Variants of a minibinder against a DUF3291 protein

A tryptophan on a loop marks one edge of this site on the target, a DUF3291 domain-containing protein from Bacillales. Beside it lie a strand bearing an arginine and a helix with a largely nonpolar face. Every structure and every effect on binding described here comes from computation, not from measurement.

The target sequence: MLISVTRVRLKGRWALPFFIYHIVRSNQQLNGAAGMLHSDLTRDSWIVGWTMSAWENKDRMLEYRNRGDHAKAMRIARRIGDEFEAVHWEADTIPSWTEAKTRLHQKYGRKSDTRKR

The starting binder, 63 residues long: QENLSFEEKYSLVKKAFGISEDEKVSSRQDFGIKYAVEFIEGSYENGDSKLAEDFFKFLKKLP

Computed backbone of the complex, before any changes:
Amino acid sequence: MLISVTRVRLKGRWALPFFIYHIVRSNQQLNGAAGMLHSDLTRDSWIVGWTMSAWENKDRMLEYRNRGDHAKAMRIARRIGDEFEAVHWEADTIPSWTEAKTRLHQKYGRKSDTRKR
Amino acid sequence: QENLSFEEKYSLVKKAFGISEDEKVSSRQDFGIKYAVEFIEGSYENGDSKLAEDFFKFLKKLP
């Protein structure tokens, strides 16, 4: 299965109402994408949030990312956030958040997230 | 504000999102509602009640 992990840092606390609205009201929340096996959310701080998704294969993940509703969600995210990071890899099991964060930070050359507010 | 339980705050936020009291929430909606409650609580603790009140006004304006 393909694991996809994203990290978003918001521009400031003022962005939280928009971000939270998206979490609750987004079309993604109401319907699982085809081939999605797992979905989870966590946060490091008020302005740093993480998403995890697991897919049957990479093609299923790419089909989701290319959907119009996902593209619209990403346009909104770009207006309210200033860091957008993503990593994906193949795995047999759902990783821990510790492992997922480590993989993303290694890709972007960091040990951990030090810009919390 | 200080007299409300987490469950009472959760219900108020759920209602502000336009979700009926008896309506099931998805795991993503549940995460978002809890996040909003924590944001509101944190705003009051930091002396920023206007931020928390503006959040509620923002939610009520949305369809």
């Amino acid at each position: 299965m393909l694991i996809s992990v994203t990290r978003v840092r918001l521009k400031g606390r003022w962005a939280l109402p928009f971000f939270i609205y998206h979490i609750v009201r987004s079309n993604q929340q109401l319907n699982g994408a085809a081939g999605m096996l797992h979905s989870d959310l966590t946060r490091d701080s008020w302005i740093v949030g993480w998403t995890m998704s697991a897919w049957e294969n990479k093609d299923r993940m790419l089909e989701y990312r290319n959907r119009g509703d996902h593209a619209k969600a990403m346009r909104i995210a770009r207006r309210i956030g200033d860091e957008f990071e993503a990593v994906h890899w193949e795995a047999d099991t759902i990783p821990s958040w510790t492992e997922a964060k480590t993989r993303l930070h290694q890709k972007y050359g960091r040990k951990s997230d030090t810009r919390k507010r | 504000q200080e007299n409300l339980s987490f469950e009472e705050k959760y219900s108020l936020v759920k209602k502000a999102f336009g979700i009926s009291e008896d309506e099931k929430v998805s795991s993503r909606q549940d995460f978002g509602i809890k996040y909003a409650v924590e944001f509101i609580e944190g705003s009051y603790e930091n002396g920023d009640s206007k931020l928390a009140e503006d959040f509620f006004k923002f939610l009520k304006k949305l369809p």

The binder's second helix lies across the site, with Tyr35, Glu38 and Phe39 gathered around that tryptophan, target Trp46. Its first and third helices meet the target helix. Each step mutates the reference, the best binder so far, which at first is the starting design.

The first step combines R28I, Y35A and P63Y. Binder Arg28 rests on target Ile23, Gln29 and Leu41, Tyr35 reaches from the target helix to the backbone of Trp46, and the backbone of terminal Pro63 hydrogen-bonds to target Arg25. The predicted effect is negative. No reliable pose emerges, though losing the well-connected tyrosine is a plausible cause.

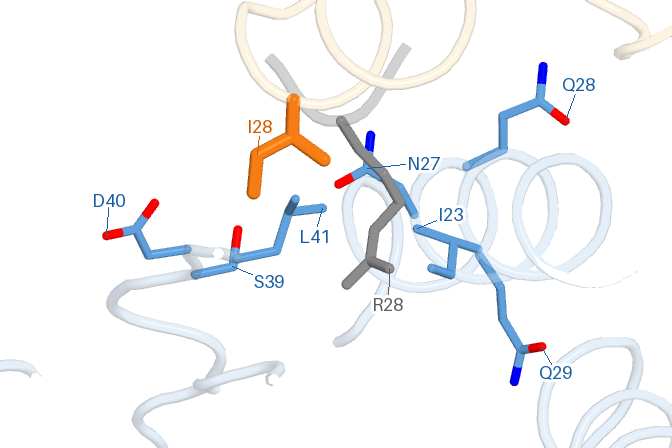
R28I near target Ile23, Gln29 and Leu41, with the old side chain gray, the new one orange and target residues blue. The close-ups each come from a single predicted structure, whose polar contacts are dashed; a bond that most other predictions lack is treated as absent in the text.

Next come K57E, F58M and P63N. In the binder's third helix, Lys57 has no lasting contact and Phe58 lies on target Pro17 and Phe18, while Pro63 holds target Arg25. The set is predicted to be strongly beneficial and becomes the reference. Met58 keeps the same partners, and Asn63 meets target Tyr21 while hydrogen-bonding to Arg25. Binder Tyr35 and Phe55 also gain nonpolar contacts, suggesting a closer overall fit, but no single mutation can take the credit.

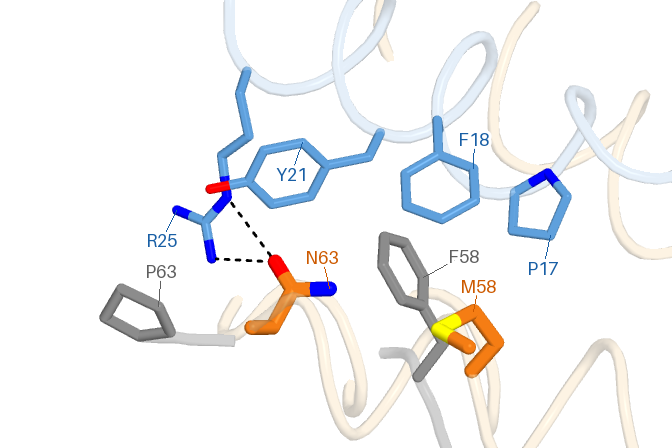
F58M and P63N with target Pro17, Phe18, Tyr21 and Arg25.

G42D changes a second-helix glycine that has no steady partner on the target. It is predicted to stabilize the complex and is carried forward. Asp42 now lies against target Trp46. The gain may come from covering more of that ring, from replacing a glycine that makes the helix flexible, or both.

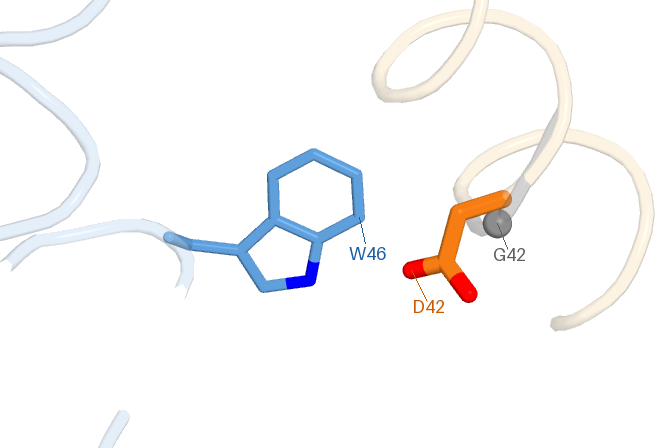
G42D beside target Trp46.

F17W and L62V alter two binder residues flanking target Tyr21. Phe17, in the first helix, also touches target Ile20 and Val24, and Leu62, in the third, touches target Pro17 and Phe18. The pair is predicted to be strongly deleterious. Without a dependable pose, crowding by tryptophan and a gap left by valine remain guesses.

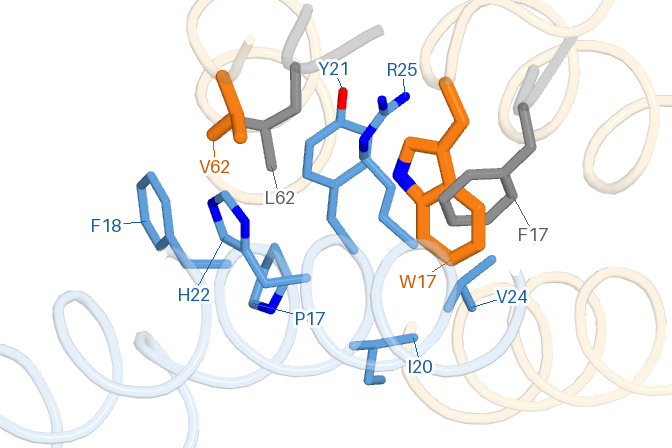
F17W and L62V among target Pro17, Phe18, Ile20, Tyr21 and Val24.

F55L acts on a third-helix ring that covers target Leu16, Pro17 and Ile20. The predicted effect is large and negative. Leucine keeps the latter two but no longer reaches Leu16, and binder Phe17 loses target Ile20 and Tyr21. The full ring probably helps seat the binder along this helix.

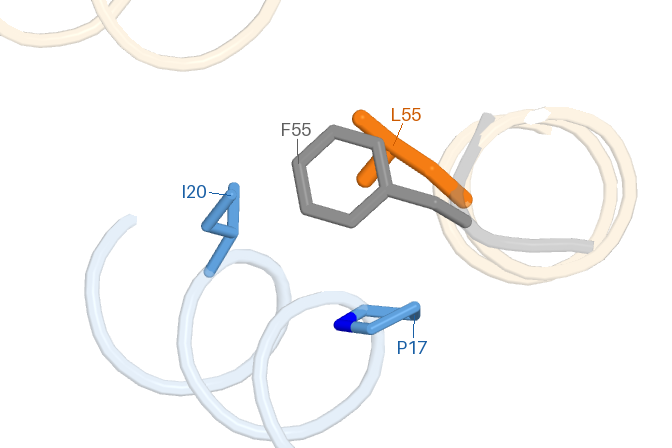
F55L with target Pro17 and Ile20, the old binder superposed on the new pose.

Q29Y, E38Q and L62M follow. Binder Gln29 touches target Asn27, Glu38 forms a salt bridge with target Arg43 and leans on Trp46, and Leu62 sits on the target helix. Together they are predicted to destabilize the complex severely. The binder cannot be placed with confidence; neutral glutamine cannot keep the salt bridge, but either of the other mutations may also contribute.

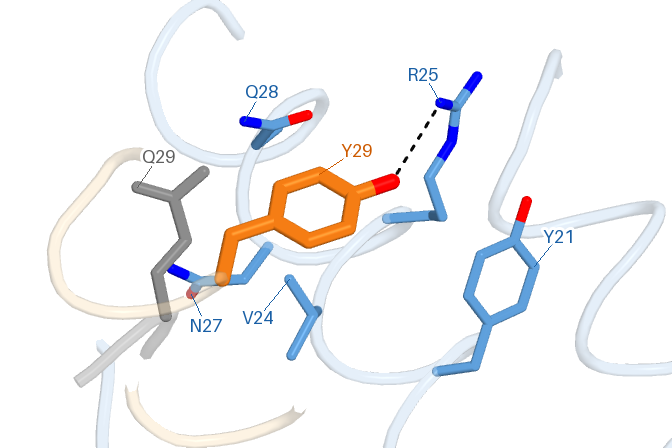
Q29Y near target Val24, Arg25 and Asn27.

I19F and N63W both fall in binder loops, where Ile19 grazes target Val24 and Asn63 engages target Tyr21 and Arg25. This step is predicted to be deleterious. Phe19 gains packing against target Val24 and Arg25, but Trp63 only rests on Arg25, without the hydrogen bond or the Tyr21 contact. The added bulk apparently does not repay those losses.

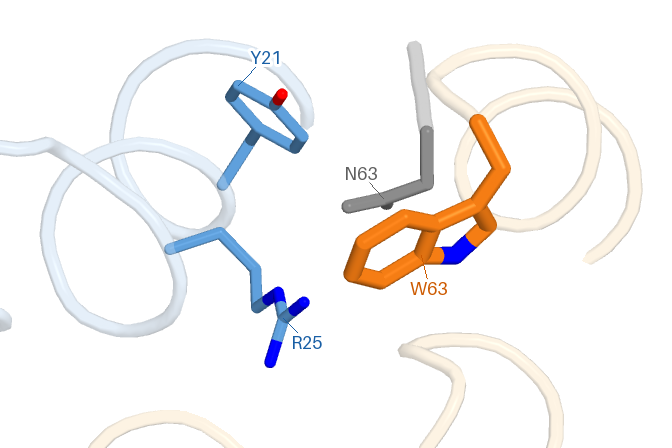
N63W with target Tyr21 and Arg25.

L59M exchanges a third-helix leucine that touches target Pro17. The predicted effect is strongly negative. Met59 makes no persistent contact, and binder Asn63 loses target Tyr21, although hydrogen bonds appear elsewhere. Branched leucine may hold against the proline ring better than a flexible chain, though the contacts hardly explain so large a penalty.

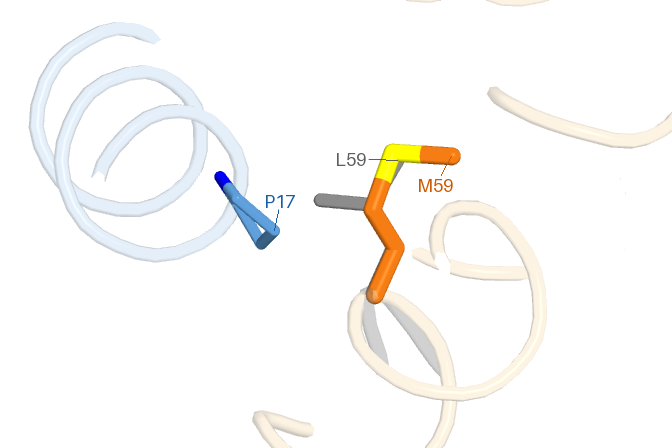
L59M beside target Pro17.

F17G with N63Y replaces the binder ring on target Ile20, Tyr21 and Val24, along with the amide bonded to target Arg25. The combination is predicted to be highly deleterious, and it yields no trustworthy pose. Glycine presumably leaves that nonpolar patch uncovered and may loosen the first helix.

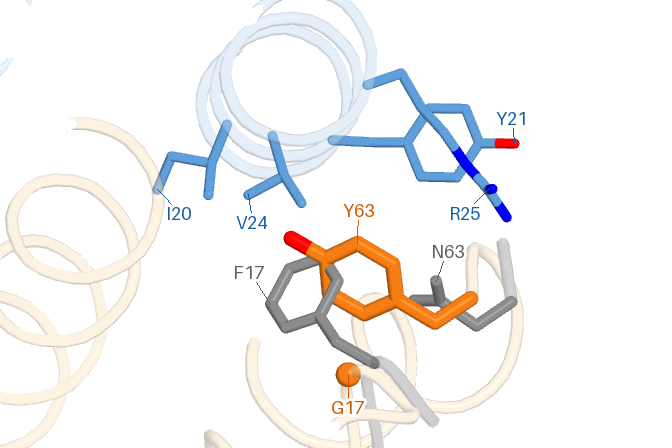
F17G and N63Y with target Ile20, Tyr21, Val24 and Arg25.

The next step joins F17W, E38Y and L59M, at positions that touch the target's Tyr21 patch, Arg43 and Pro17 respectively. It is predicted to destabilize the complex greatly. The model is too uncertain to read contacts from, but L59M is already costly alone, and tyrosine cannot supply the charge of binder Glu38.

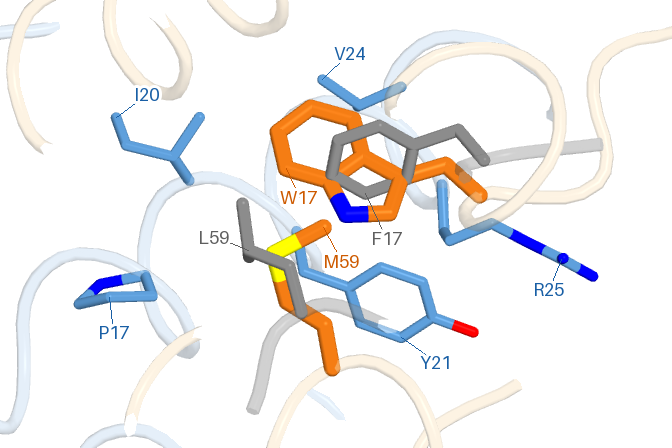
F17W and L59M near target Pro17, Ile20, Tyr21 and Val24.

F17L comes with F31Y. Binder Phe17 covers target Ile20, Tyr21 and Val24, and Phe31, in the second helix, lies on target Ile23, Leu41 and Thr42. The predicted effect is positive, and both mutations enter the reference. Leu17 gives up Ile20 but makes a backbone hydrogen bond to target Arg25, Tyr31 keeps the old ring's partners, and the backbone of binder Leu62 bonds to target Tyr21. A mid-sized side chain at 17 may let the backbone settle closer, though neither mutation is tested alone.

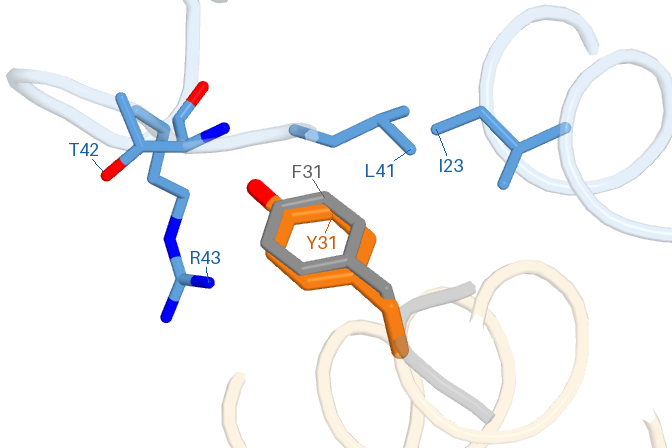
F31Y with target Ile23, Leu41, Thr42 and Arg43.

Y31L, Y35M and L62Y change the two binder tyrosines that bridge the target's helix and strand, plus the leucine on target Pro17, Phe18 and Tyr21. They are predicted to be strongly deleterious. Leu31 retains only target Leu41, Met35 makes glancing contacts with no bond to the Trp46 backbone, and Tyr62 loses Pro17. Rings at 31 and 35 seem to fill a space that these aliphatic chains cannot.

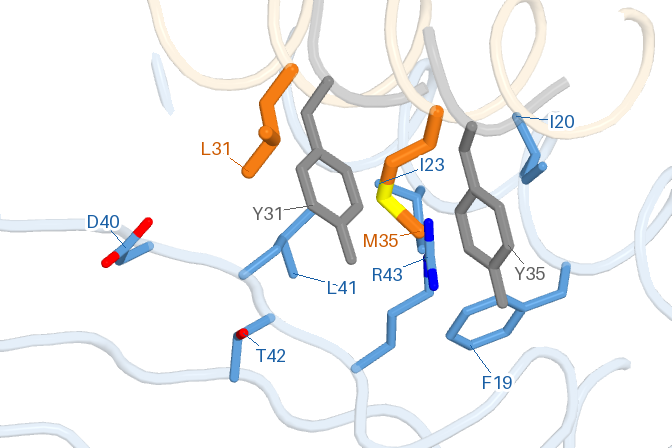
Y35M and Y31L among target Phe19, Ile20, Ile23, Leu41 and Arg43.

R28L, Q29Y and G32I cluster early in the second helix. Binder Arg28 and Gln29 hydrogen-bond to the backbone of target Ile23 and Val24 respectively, and Gly32 just brushes that same helix. The predicted effect is sharply negative. Both bonds vanish and the binder shifts, with Leu28 and Ile32 on target Leu41 and Tyr29 bonded to target Asn27. Isoleucine may need more room than the glycine position offers.

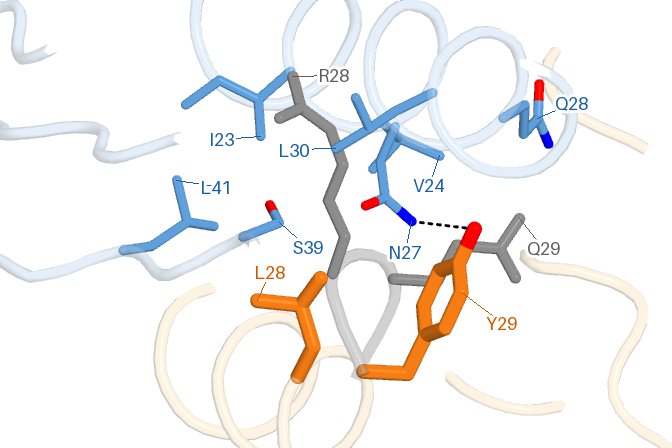
R28L and Q29Y with target Ile23, Val24, Asn27 and Leu41.

F55Y and L59R alter the third-helix pair on target Pro17, where Phe55 also reaches target Leu16 and Ile20. This is predicted to destabilize the complex severely. No pose is convincing, but a hydroxyl and a positive charge would probably both be ill suited to so nonpolar a patch.

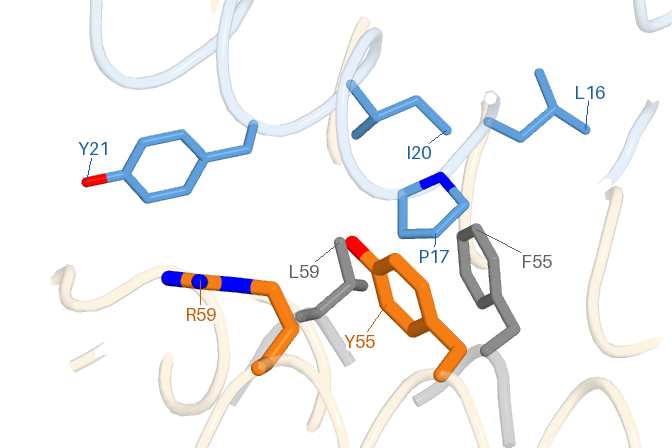
F55Y and L59R, laid onto the earlier design's pose, with target Leu16, Pro17, Ile20 and Tyr21.

In A36D, F39D and L62S, the original binder residues touch target Ile20; Arg13, Leu16 and Trp46; and Pro17, Phe18 and Tyr21, in that order. The trio is predicted to be very deleterious and gives no reliable placement. Lost hydrophobic packing and the cost of burying carboxylates are likely reasons.

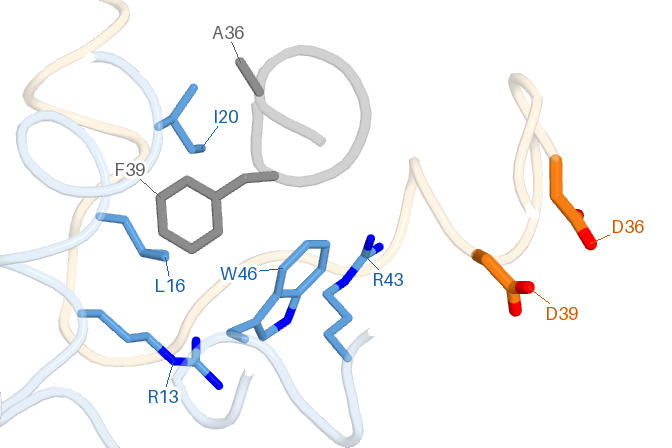
F39D and A36D, laid onto the earlier design's pose, with target Arg13, Leu16, Ile20 and Trp46.

E38Y and F39I concern neighbors on target Trp46: binder Glu38 also pairs with target Arg43, and Phe39 reaches target Arg13 and Leu16. A large negative effect is predicted. Both new residues still touch Trp46, but the salt bridge is gone and Ile39 misses Arg13. Every variant that removes Glu38 fares poorly, which hints that its charge matters, although it never changes alone.

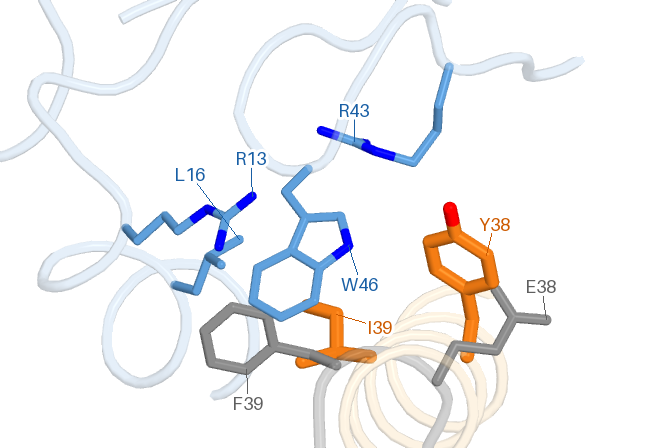
F39I and E38Y with target Arg13, Leu16, Arg43 and Trp46.

E21D and D42E swap acid lengths at binder Glu21, a loop residue with no steady contact, and Asp42, which lies on target Trp46. The step is predicted to be about neutral, so the reference stands. Asp21 remains unengaged and Glu42 still meets the tryptophan, suggesting that either acid serves there.

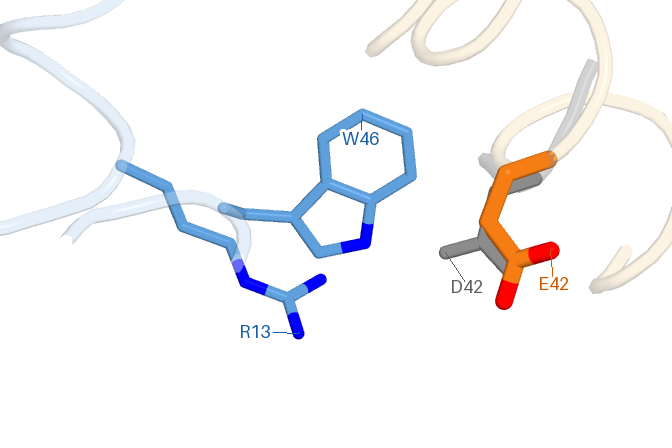
D42E near target Arg13 and Trp46.

R28S, Y35W and N63F replace the binder arginine bonded to the backbone of target Ile23, the central tyrosine bonded to that of Trp46, and an asparagine that now only skims target Tyr21 and Arg25. They are predicted to destabilize the complex strongly. Ser28 bonds to target Ser39 and Asp40 instead, Phe63 rests on Arg25, and Trp35 keeps the backbone bond and packs broadly. Yet binder Tyr31 loses target Ile23 and Phe55 loses Ile20, so the larger ring or the missing arginine may unseat them.

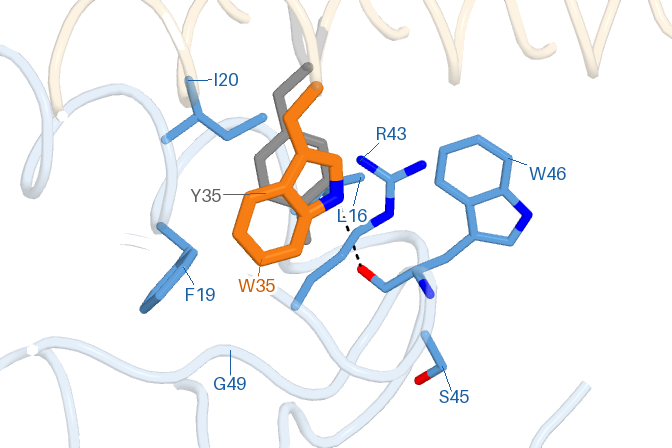
Y35W among target Leu16, Phe19, Ile20, Arg43, Trp46 and Gly49.

The best design of the series carries F17L, F31Y, G42D, K57E, F58M and P63N. It is predicted to be far better than the start, and its interface is modelled with confidence.

Its sequence: QENLSFEEKYSLVKKALGISEDEKVSSRQDYGIKYAVEFIEDSYENGDSKLAEDFFEMLKKLN

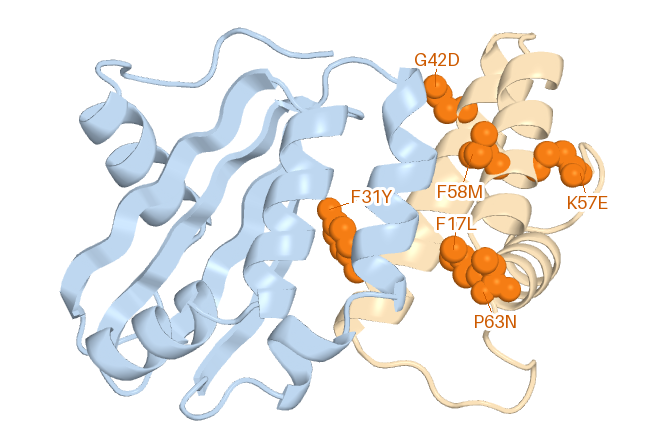
The whole final complex, target pale blue and binder pale orange, with side chains that differ from the start as orange spheres.

Against this target, the predictions favor a second helix with aromatic rings at binder positions 31, 35 and 39, notably a tyrosine at 35 that spans the site and bonds to the backbone of target Trp46. Around them they favor Glu38 opposite target Arg43, either acid at 42 against Trp46, small residues at 32 and 36, and Arg28 and Gln29 bonding to the target backbone. The target's nonpolar helix is best covered by binder Phe55, Met58, Leu59 and Leu62, with Leu17 farther along and asparagine at the terminus.

The clearest predicted penalties, each shown by a single mutation, come from leucine at binder position 55 and methionine at 59. Combined mutations argue more tentatively against polar or charged groups in the nonpolar patch, loss of the charge at 38, any of the tested replacements for Tyr35, glycine or tryptophan at 17, and aromatic side chains at 63.